Client: My target is a YdhG-like domain-containing protein from Actinomycetes: MGTVTDYLAAIDDAGRRAALTRVIDLARQVVPDAEEGMGYGMPALRHRGKPLVAVVWAAKHLSVFPFSSAVVDAVAGDLDGFSLSKGTIRFTEDRPVPDAVVARLVRLRADEIEGRR

The starting antibody Fv is: VH: EVKLEESGGGLVQPGGSMKLSCAASGFSFSSYEMDWVRQSPEKGLEWVAEIKTKSKNYATNYAESVKGRFTISRDDSRSVVYLQMNNLKPEDTGIYYCTGYLSDYWGQGTTLTVSS VL: DIVLTQSPASLAVSLGQRATISCRASESLSPQSKFGFNWFQQKAGQPPKFLIYAASNLLSGVPARFSGSGSGTDFSLIIHPVEEDDTAVYFCQQEEENSSTFGGGTKLEIK

Predicted structure:
Amino acid sequence: MGTVTDYLAAIDDAGRRAALTRVIDLARQVVPDAEEGMGYGMPALRHRGKPLVAVVWAAKHLSVFPFSSAVVDAVAGDLDGFSLSKGTIRFTEDRPVPDAVVARLVRLRADEIEGRR
Amino acid sequence: EVKLEESGGGLVQPGGSMKLSCAASGFSFSSYEMDWVRQSPEKGLEWVAEIKTKSKNYATNYAESVKGRFTISRDDSRSVVYLQMNNLKPEDTGIYYCTGYLSDYWGQGTTLTVSS
Amino acid sequence: DIVLTQSPASLAVSLGQRATISCRASESLSPQSKFGFNWFQQKAGQPPKFLIYAASNLLSGVPARFSGSGSGTDFSLIIHPVEEDDTAVYFCQQEEENSSTFGGGTKLEIK
């Protein structure tokens, strides 16, 4: 069992679980060989030994952590109407991060890890 | 530009009633929970009420201090959230803010004074 | 309900120095509850402004001299270096599924 798989399975609310699972599924489509592990104390997908992406639920929101403020900055223009912070994007079940934006932020973070930036 | 604009505050006697409104624009109002938060010198900031989205059946929750006296509601077609306040007490005096968009935006507030 | 106790109630800090504001929760916050732990800044005559969510994540547009940390019961907001524009009252907040609570506030003055 993987850290991310176990985290998602432990979420009781089905809508919350589905929303975070969708982000992880998209991330695996972009980086098929991503491994489950930890990043800064959170269950995370990892790529080449570095944290790739994590998802978190809180009482009032969901978050995507690409572990890079530069990646969040790069996609910010496609995220009008979302709450942004350094290194993270907050969203809700009613307002998910668009699939194309999730795929792009994962690709950008993977490129950073690979040294292509 | 996101804008939240409260109205309806004023002076009221103890036991009276008042209805506050908050007009929202510049964001997808129907997609976000809305809250009322009040502020007084004695108590600071105090969460009052929330109303969830349509997908959560517009569920409401209240601070214990106002439960049974206050009613939050929303009109998604007009992008307005309301707070009906009954049986008002001096302790309800304060500035009432509406908040939304995951608390990223707050209105300017409207002042309620409950005094004899 | 979780009670948040801020300290100090007020402090005065010289320009360019470090300000540390503490917030203590009445119960240990789990990792999930920590993601609903926030800081707000309120300048005179203005509504609160969201600064930090999840104890340490700065909202877009918040200066890097602000930082947050903490877990369990003890949380801190640090401003370093302090600037004149930082004169304000600072509030911590914890959010639960169906309720939230705020700390009592800390007034920061610049000497």
């Amino acid at each position: 069992m993987g850290t991310v798989t176990d985290y998602l399975a432990a979420i009781d609310d089905a809508g919350r679980r589905a929303a975070l699972t969708r982000v992880i599924d998209l991330a695996r489509q972009v980086v098929p060989d991503a491994e489950e592990g930890m990043g800064y104390g959170m269950p995370a997908l990892r790529h080449r030994g570095k944290p790739l992406v994590a998802v978190v639920w809180a009482a009032k929101h969901l978050s995507v952590f690409p572990f890079s403020s530069a990646v969040v900055d790069a996609v910010a223009g496609d995220l009008d109407g979302f709450s942004l912070s350094k290194g993270t994007i907050r969203f809700t079940e009613d307002r998910p991060v668009p699939d194309a934006v999730v795929a792009r932020l994962v690709r950008l973070r993977a490129d950073e890890i690979e040294g292509r930036r | 530009e996101v804008k939240l604009e409260e109205s309806g505050g004023g002076l009221v006697q103890p036991g009276g009633s008042m209805k506050l409104s908050c007009a929202a624009s510049g964001f997808s109002f129907s997609s976000y929970e809305m809250d009322w938060v009040r502020q007084s010198p004695e108590k600071g900031l105090e969460w009052v009420a929330e109303i969830k989205t349509k997908s959560k059946n517009y569920a409401t929750n209240y601070a214990e201090s106002v439960k049974g006296r206050f009613t939050i509601s929303r009109d998604d077609s007009r992008s307005v959230v309301y707070l009906q306040m009954n049986n008002l007490k001096p302790e309800d005096t304060g500035i009432y803010y509406c908040t939304g968009y995951l608390s990223d935006y707050w209105g300017q507030g409207t002042t309620l004074t409950v005094s004899s | 309900d979780i009670v948040l106790t801020q300290s100090p109630a007020s402090l005065a800090v010289s320009l360019g120095q470090r300000a540390t504001i503490s917030c203590r929760a009445s119960e240990s916050l789990s990792p999930q509850s920590k993601f609903g732990f926030n800081w707000f800044q309120q300048k005179a005559g203005q509504p609160p402004k969201f600064l930090i969510y999840a104890a340490s994540n700065l909202l877009s547009g918040v200066p890097a001299r602000f930082s947050g940390s903490g877990s369990g019961t003890d949380f801190s907001l640090i401003i370093h270096p302090v600037e004149e524009d930082d004169t304000a009252v600072y509030f911590c907040q914890q959010e639960e599924e169906n309720s939230s609570t705020f700390g009592g506030g800390t007034k920061l003055e610049i000497k």

How does it sit?

Consultant: Every structure and outcome here comes from computation, not measurement. Numbering is sequential along each chain; binder residues carry VH or VL, and the rest are the target's.

VH Glu33 and VH Glu50 form salt bridges with Lys60, while VH Thr53 and VH Ser55 hydrogen-bond to Asp94. In CDR-H3, VH Tyr101 lies against Gly81 and Phe82, and VH Leu102 and VH Asp104 hold Arg90. CDR-L1 meets a hydrophobic patch around Tyr7, Met42, Val56 and Trp57, and CDR-L2 pairs backbones with Leu84 and Lys86.

Client: What does VH Leu102Phe do?

Consultant: Predicted affinity is lower. Leucine rests against His61, Arg90 and Thr92, with a backbone hydrogen bond to Arg90. The ring also reaches Lys60, Ser83 and Phe91, but that bond disappears, as does VL Phe50's contact with Arg90. The extra reach may not repay disturbing the arginine.

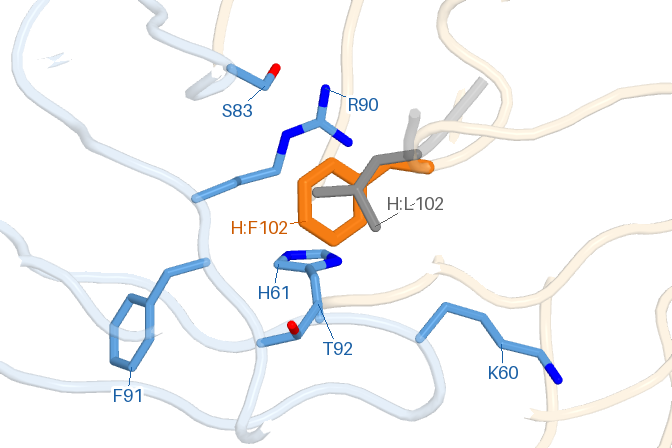
VH Leu102Phe is shown with the old side chain gray, the new one orange, and target residues, including His61 and Arg90, blue. Only one of the repeated predictions is pictured each time, with dashes for its possible hydrogen bonds; the text goes by what most predictions agree on, which may be fewer bonds.

Client: And VH Ser31Trp/VL Glu95Ile?

Consultant: The pair is expected to hurt. VH position 31 trades contact with Asp94 for Arg95. VL Ile95 still touches Lys60 but no longer offers it a negative charge. Either swap could be responsible.

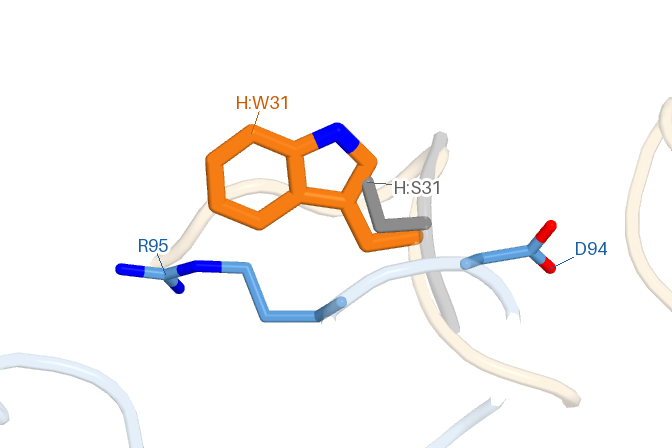
VH Ser31Trp appears beside target Asp94 and Arg95.

Client: How about VL Leu59Gly/Glu96Ser?

Consultant: Predicted affinity is far lower. Both positions only graze the target before and after, so their own contacts explain little. Glycine may loosen CDR-L2; elsewhere, VL Gln32 loses its packing against Trp57, and VL Phe35 against Val56.

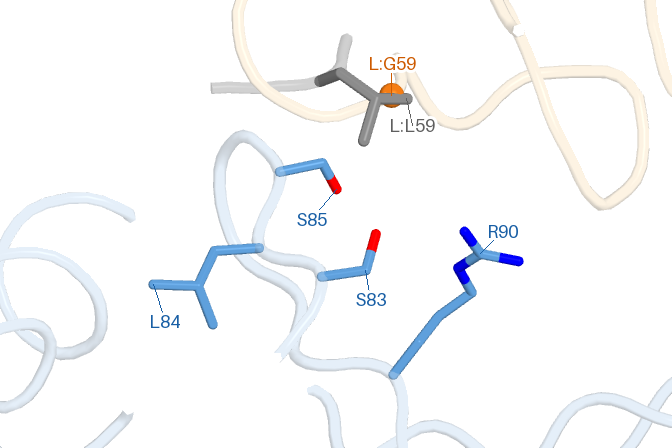
VL Leu59Gly is drawn with target Ser83, Leu84, Ser85 and Arg90.

Client: What happens with VH Tyr101Glu?

Consultant: It is expected to hurt badly. Tyrosine covers Gly81 and Phe82 and hydrogen-bonds to their backbone. Glutamate instead touches Lys60 and Thr92 in a shifted pose that brings VH Lys56 near the similarly charged Arg16. A charged side chain seems ill suited to the original patch.

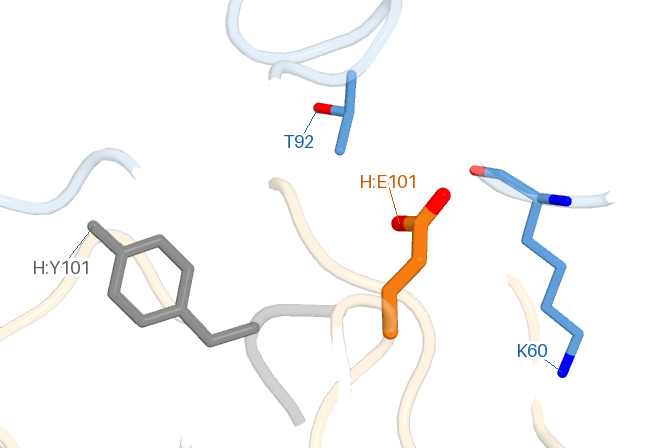
VH Tyr101Glu is shown with target Lys60 and Thr92, the old binder overlaid on the new pose.

Client: And VH Tyr32Thr/VL Gln32Pro?

Consultant: This design has lower predicted affinity. Threonine drops the tyrosine's hydrogen bond to the Gly81 backbone, and proline gives up the glutamine's bonding and packing with Tyr7 and Trp57. VH Tyr101 also loses its hydrogen bonds, so both chains may contribute.

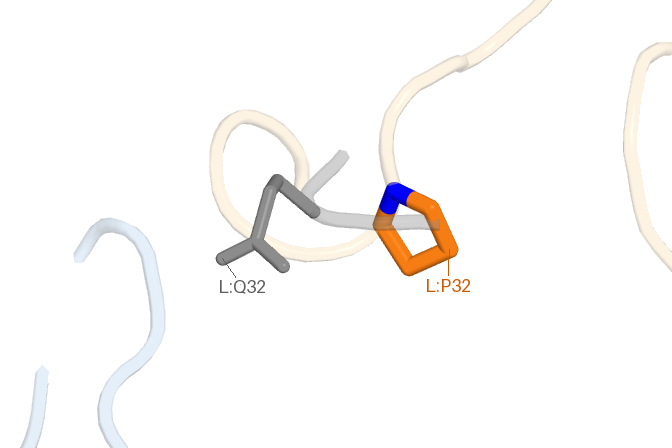
VL Gln32Pro is shown with the old binder overlaid on the new pose and no target residue near enough to draw.

Client: What about VH Glu33Gly/VL Glu96Ser?

Consultant: Predicted affinity falls. Glycine removes a salt bridge to Lys60, and VL Glu97 loses its backbone hydrogen bond to that lysine. VL position 96 stays peripheral, so the lost bridge is the likelier cause.

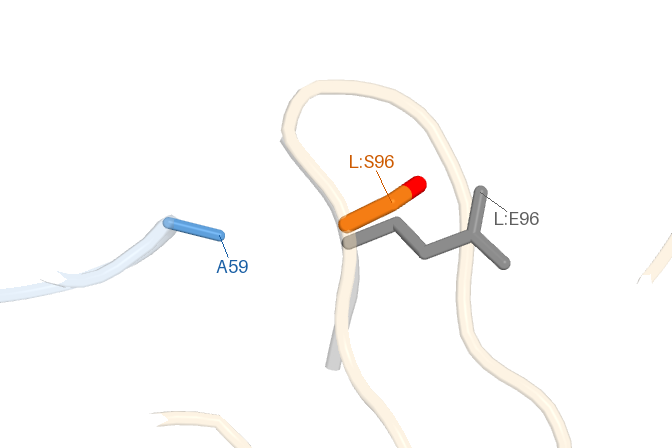
VL Glu96Ser appears near target Ala59.

Client: What does VL Pro31Phe do?

Consultant: Predicted affinity is higher. Proline makes no lasting contact, whereas phenylalanine lies against Met42 and Pro43, plausibly burying unused hydrophobic surface. Contacts around Lys60 also rearrange, adding a salt bridge from VH Asp35. This design replaces the start as the parent sequence.

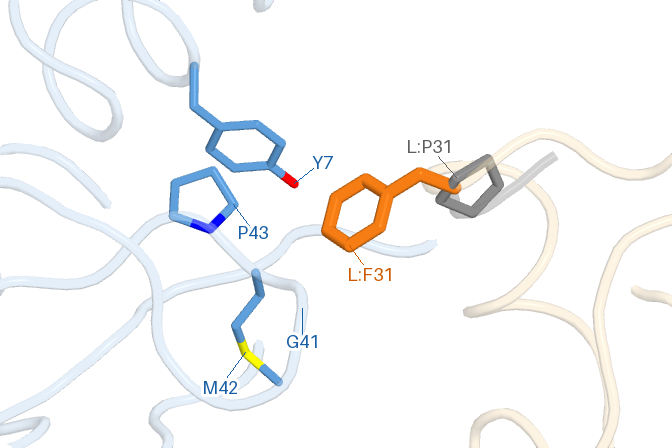
VL Pro31Phe is drawn with target Tyr7, Gly41, Met42 and Pro43.

Client: And VL Phe35Leu?

Consultant: Predicted affinity is about the same. Leucine keeps the Val56 contact and loses Phe65, while VL Phe31 now also reaches Val56, perhaps compensating. The swap is not kept.

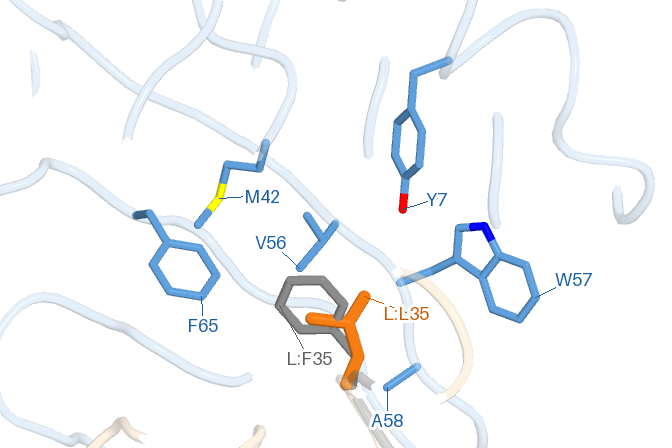
VL Phe35Leu appears among target residues including Met42, Val56 and Phe65.

Client: How does VH Tyr101Leu/VL Glu96Ser fare?

Consultant: It is expected to help, and both swaps join the parent sequence. Leucine gives up the tyrosine's hydrogen bonds but fits against Gly81 and Ser83, suggesting that nonpolar packing suffices here. VL Ser96 only brushes Ala59 and Lys60, and also appears in two designs with lower predicted affinity, so its contribution is unclear.

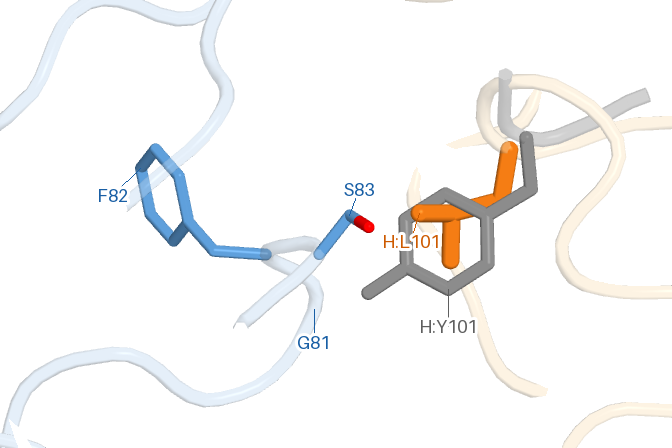
VH Tyr101Leu is shown beside target Gly81, Phe82 and Ser83.

Client: What about VL Gln32Met/Ser96Ile?

Consultant: Together they lower predicted affinity. Methionine touches Tyr7 and Trp57 but cannot reproduce the glutamine amide's hydrogen bonds to them. VL position 96 remains at the fringe, which points to those bonds without isolating them.

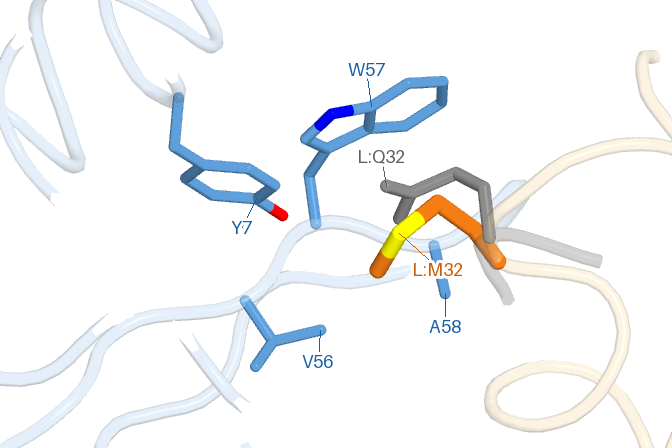
VL Gln32Met is drawn with target Tyr7, Val56, Trp57 and Ala58.

Client: And VH Ser31Ala/VL Phe35Arg?

Consultant: That design is expected to hurt. Alanine retains contact with Asp94 and adds Arg95, but arginine abandons the ring's contacts with Val56 and Phe65. That hydrophobic surface probably has little use for a charge.

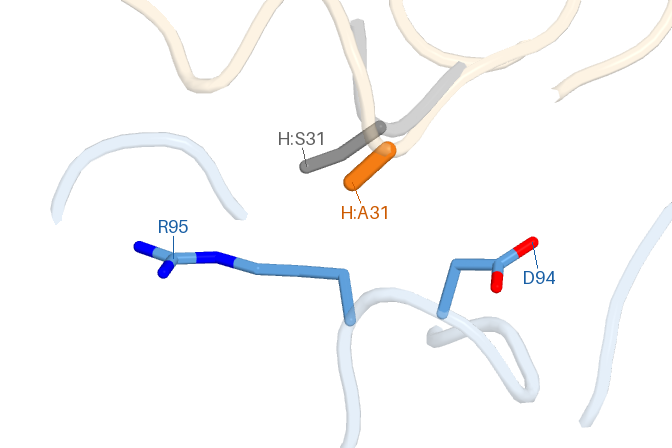
VH Ser31Ala appears with target Asp94 and Arg95.

Client: What does VH Leu102Phe do in the current parent sequence?

Consultant: It leaves predicted affinity essentially unchanged and is not carried forward. The ring again gains reach and loses the backbone bond to Arg90. This time VL Phe50's contact is not lost and the VH Ser31 backbone bonds to Thr92, which may soften the cost.

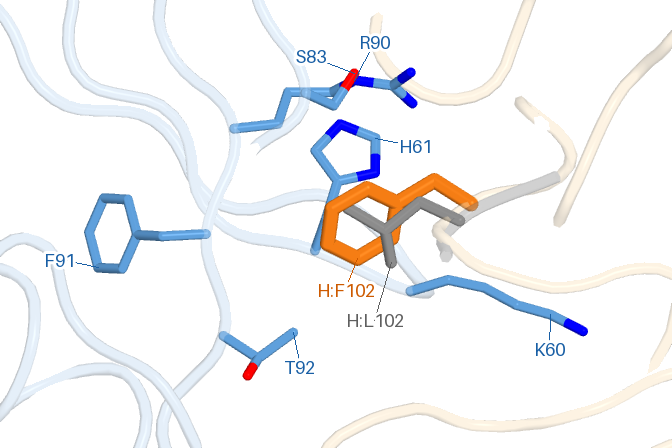
VH Leu102Phe is shown among target residues including His61, Arg90 and Thr92.

Client: How about VH Ser55Thr/VL Phe31Leu?

Consultant: Predicted affinity is much lower. Threonine preserves the hydrogen bond to Asp94, whereas leucine loses the ring's hold on Met42. That fits a need for aromatic reach at VL position 31, though threonine's added methyl could also matter.

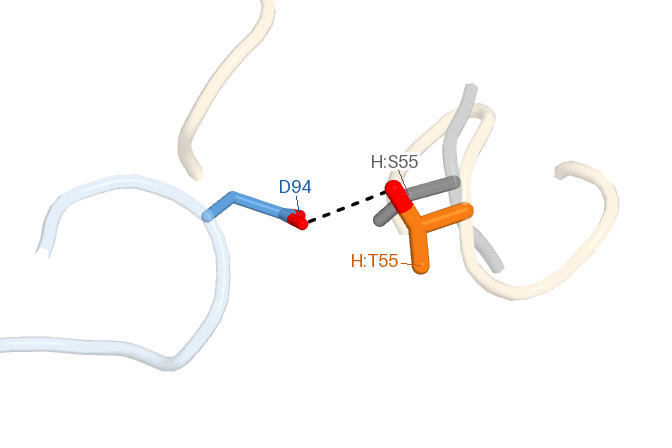
VH Ser55Thr appears beside target Asp94.

Client: And VL Gln32Val/Ser60Ile?

Consultant: These swaps are expected to hurt considerably. Valine merely skims Trp57, forfeiting the hydrogen bonds to it and Tyr7. Isoleucine keeps the backbone pairing with Leu84 and adds packing there and at Ser85, but loses serine's additional bond to the Leu84 backbone. Both polar losses may count.

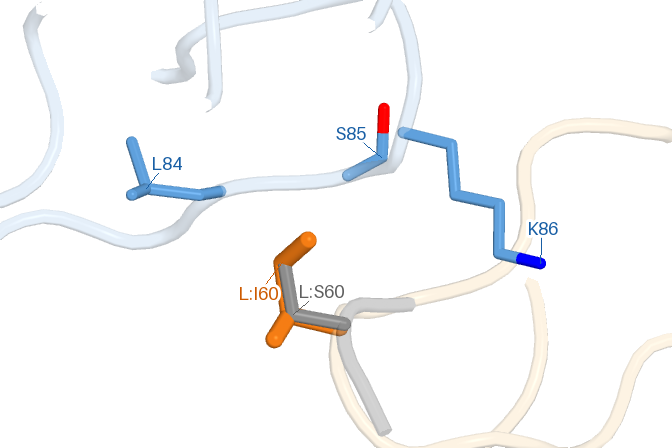
VL Ser60Ile is drawn with target Leu84, Ser85 and Lys86.

Client: What about VH Leu101Ile/VL Leu59Gln?

Consultant: Predicted affinity is higher, and both swaps are kept. Isoleucine rests on Gly81 and Phe82 rather than Gly81 and Ser83. Glutamine turns a glancing contact into hydrogen bonds with Ser83 and Ser85, whose hydroxyls suit an amide. Either swap could drive the gain, which comes despite VH Glu33 losing its bridge to Lys60.

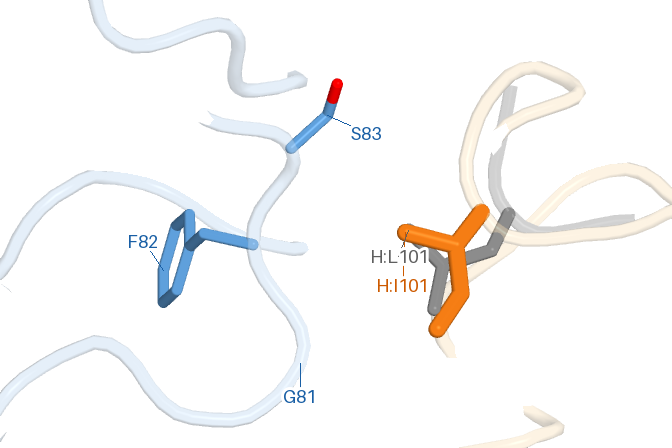
VH Leu101Ile is shown with target Gly81, Phe82 and Ser83.

Client: Which design is best overall?

Consultant: That one, which differs from the start by VH Tyr101Ile and VL Pro31Phe/Leu59Gln/Glu96Ser. Its predicted affinity is far higher than the start's, and its interface is modelled with confidence. It reads: VH: EVKLEESGGGLVQPGGSMKLSCAASGFSFSSYEMDWVRQSPEKGLEWVAEIKTKSKNYATNYAESVKGRFTISRDDSRSVVYLQMNNLKPEDTGIYYCTGILSDYWGQGTTLTVSS VL: DIVLTQSPASLAVSLGQRATISCRASESLSFQSKFGFNWFQQKAGQPPKFLIYAASNLQSGVPARFSGSGSGTDFSLIIHPVEEDDTAVYFCQQESENSSTFGGGTKLEIK

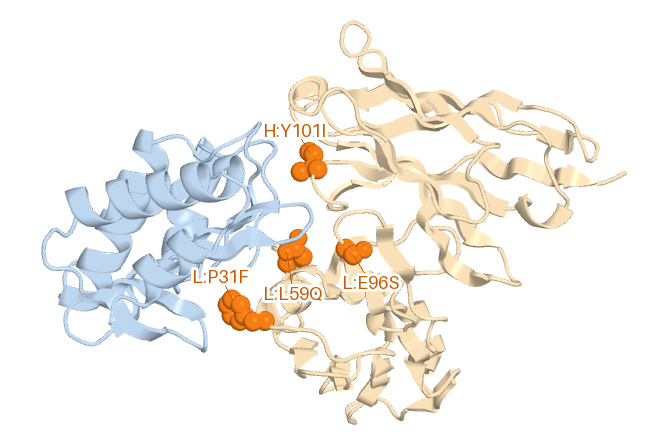
The whole final complex shows the target in pale blue, the binder in pale orange, and side chains that differ from the start as orange spheres.

Client: So what does this target want from a binder?

Consultant: Around Tyr7, Met42, Val56 and Trp57, the predictions favor an aromatic ring at VL 31, a hydrogen-bonding glutamine at VL 32, and phenylalanine or leucine at VL 35. Along Gly81 to Ser85, they favor a branched hydrophobic residue at VH 101, glutamine at VL 59 and serine at VL 60. The best design also retains VH Leu102 and VH Asp104 against Arg90, acidic partners for Lys60, and CDR-H2 hydroxyls for Asp94.

The predictions disfavor glutamate at VH 101, and phenylalanine at VH 102 brings no gain. They also argue against arginine at VL 35, glycine at VL 59 or VH 33, and removing the amide at VL 32, though these preferences, like any drawn from paired swaps, are less certain.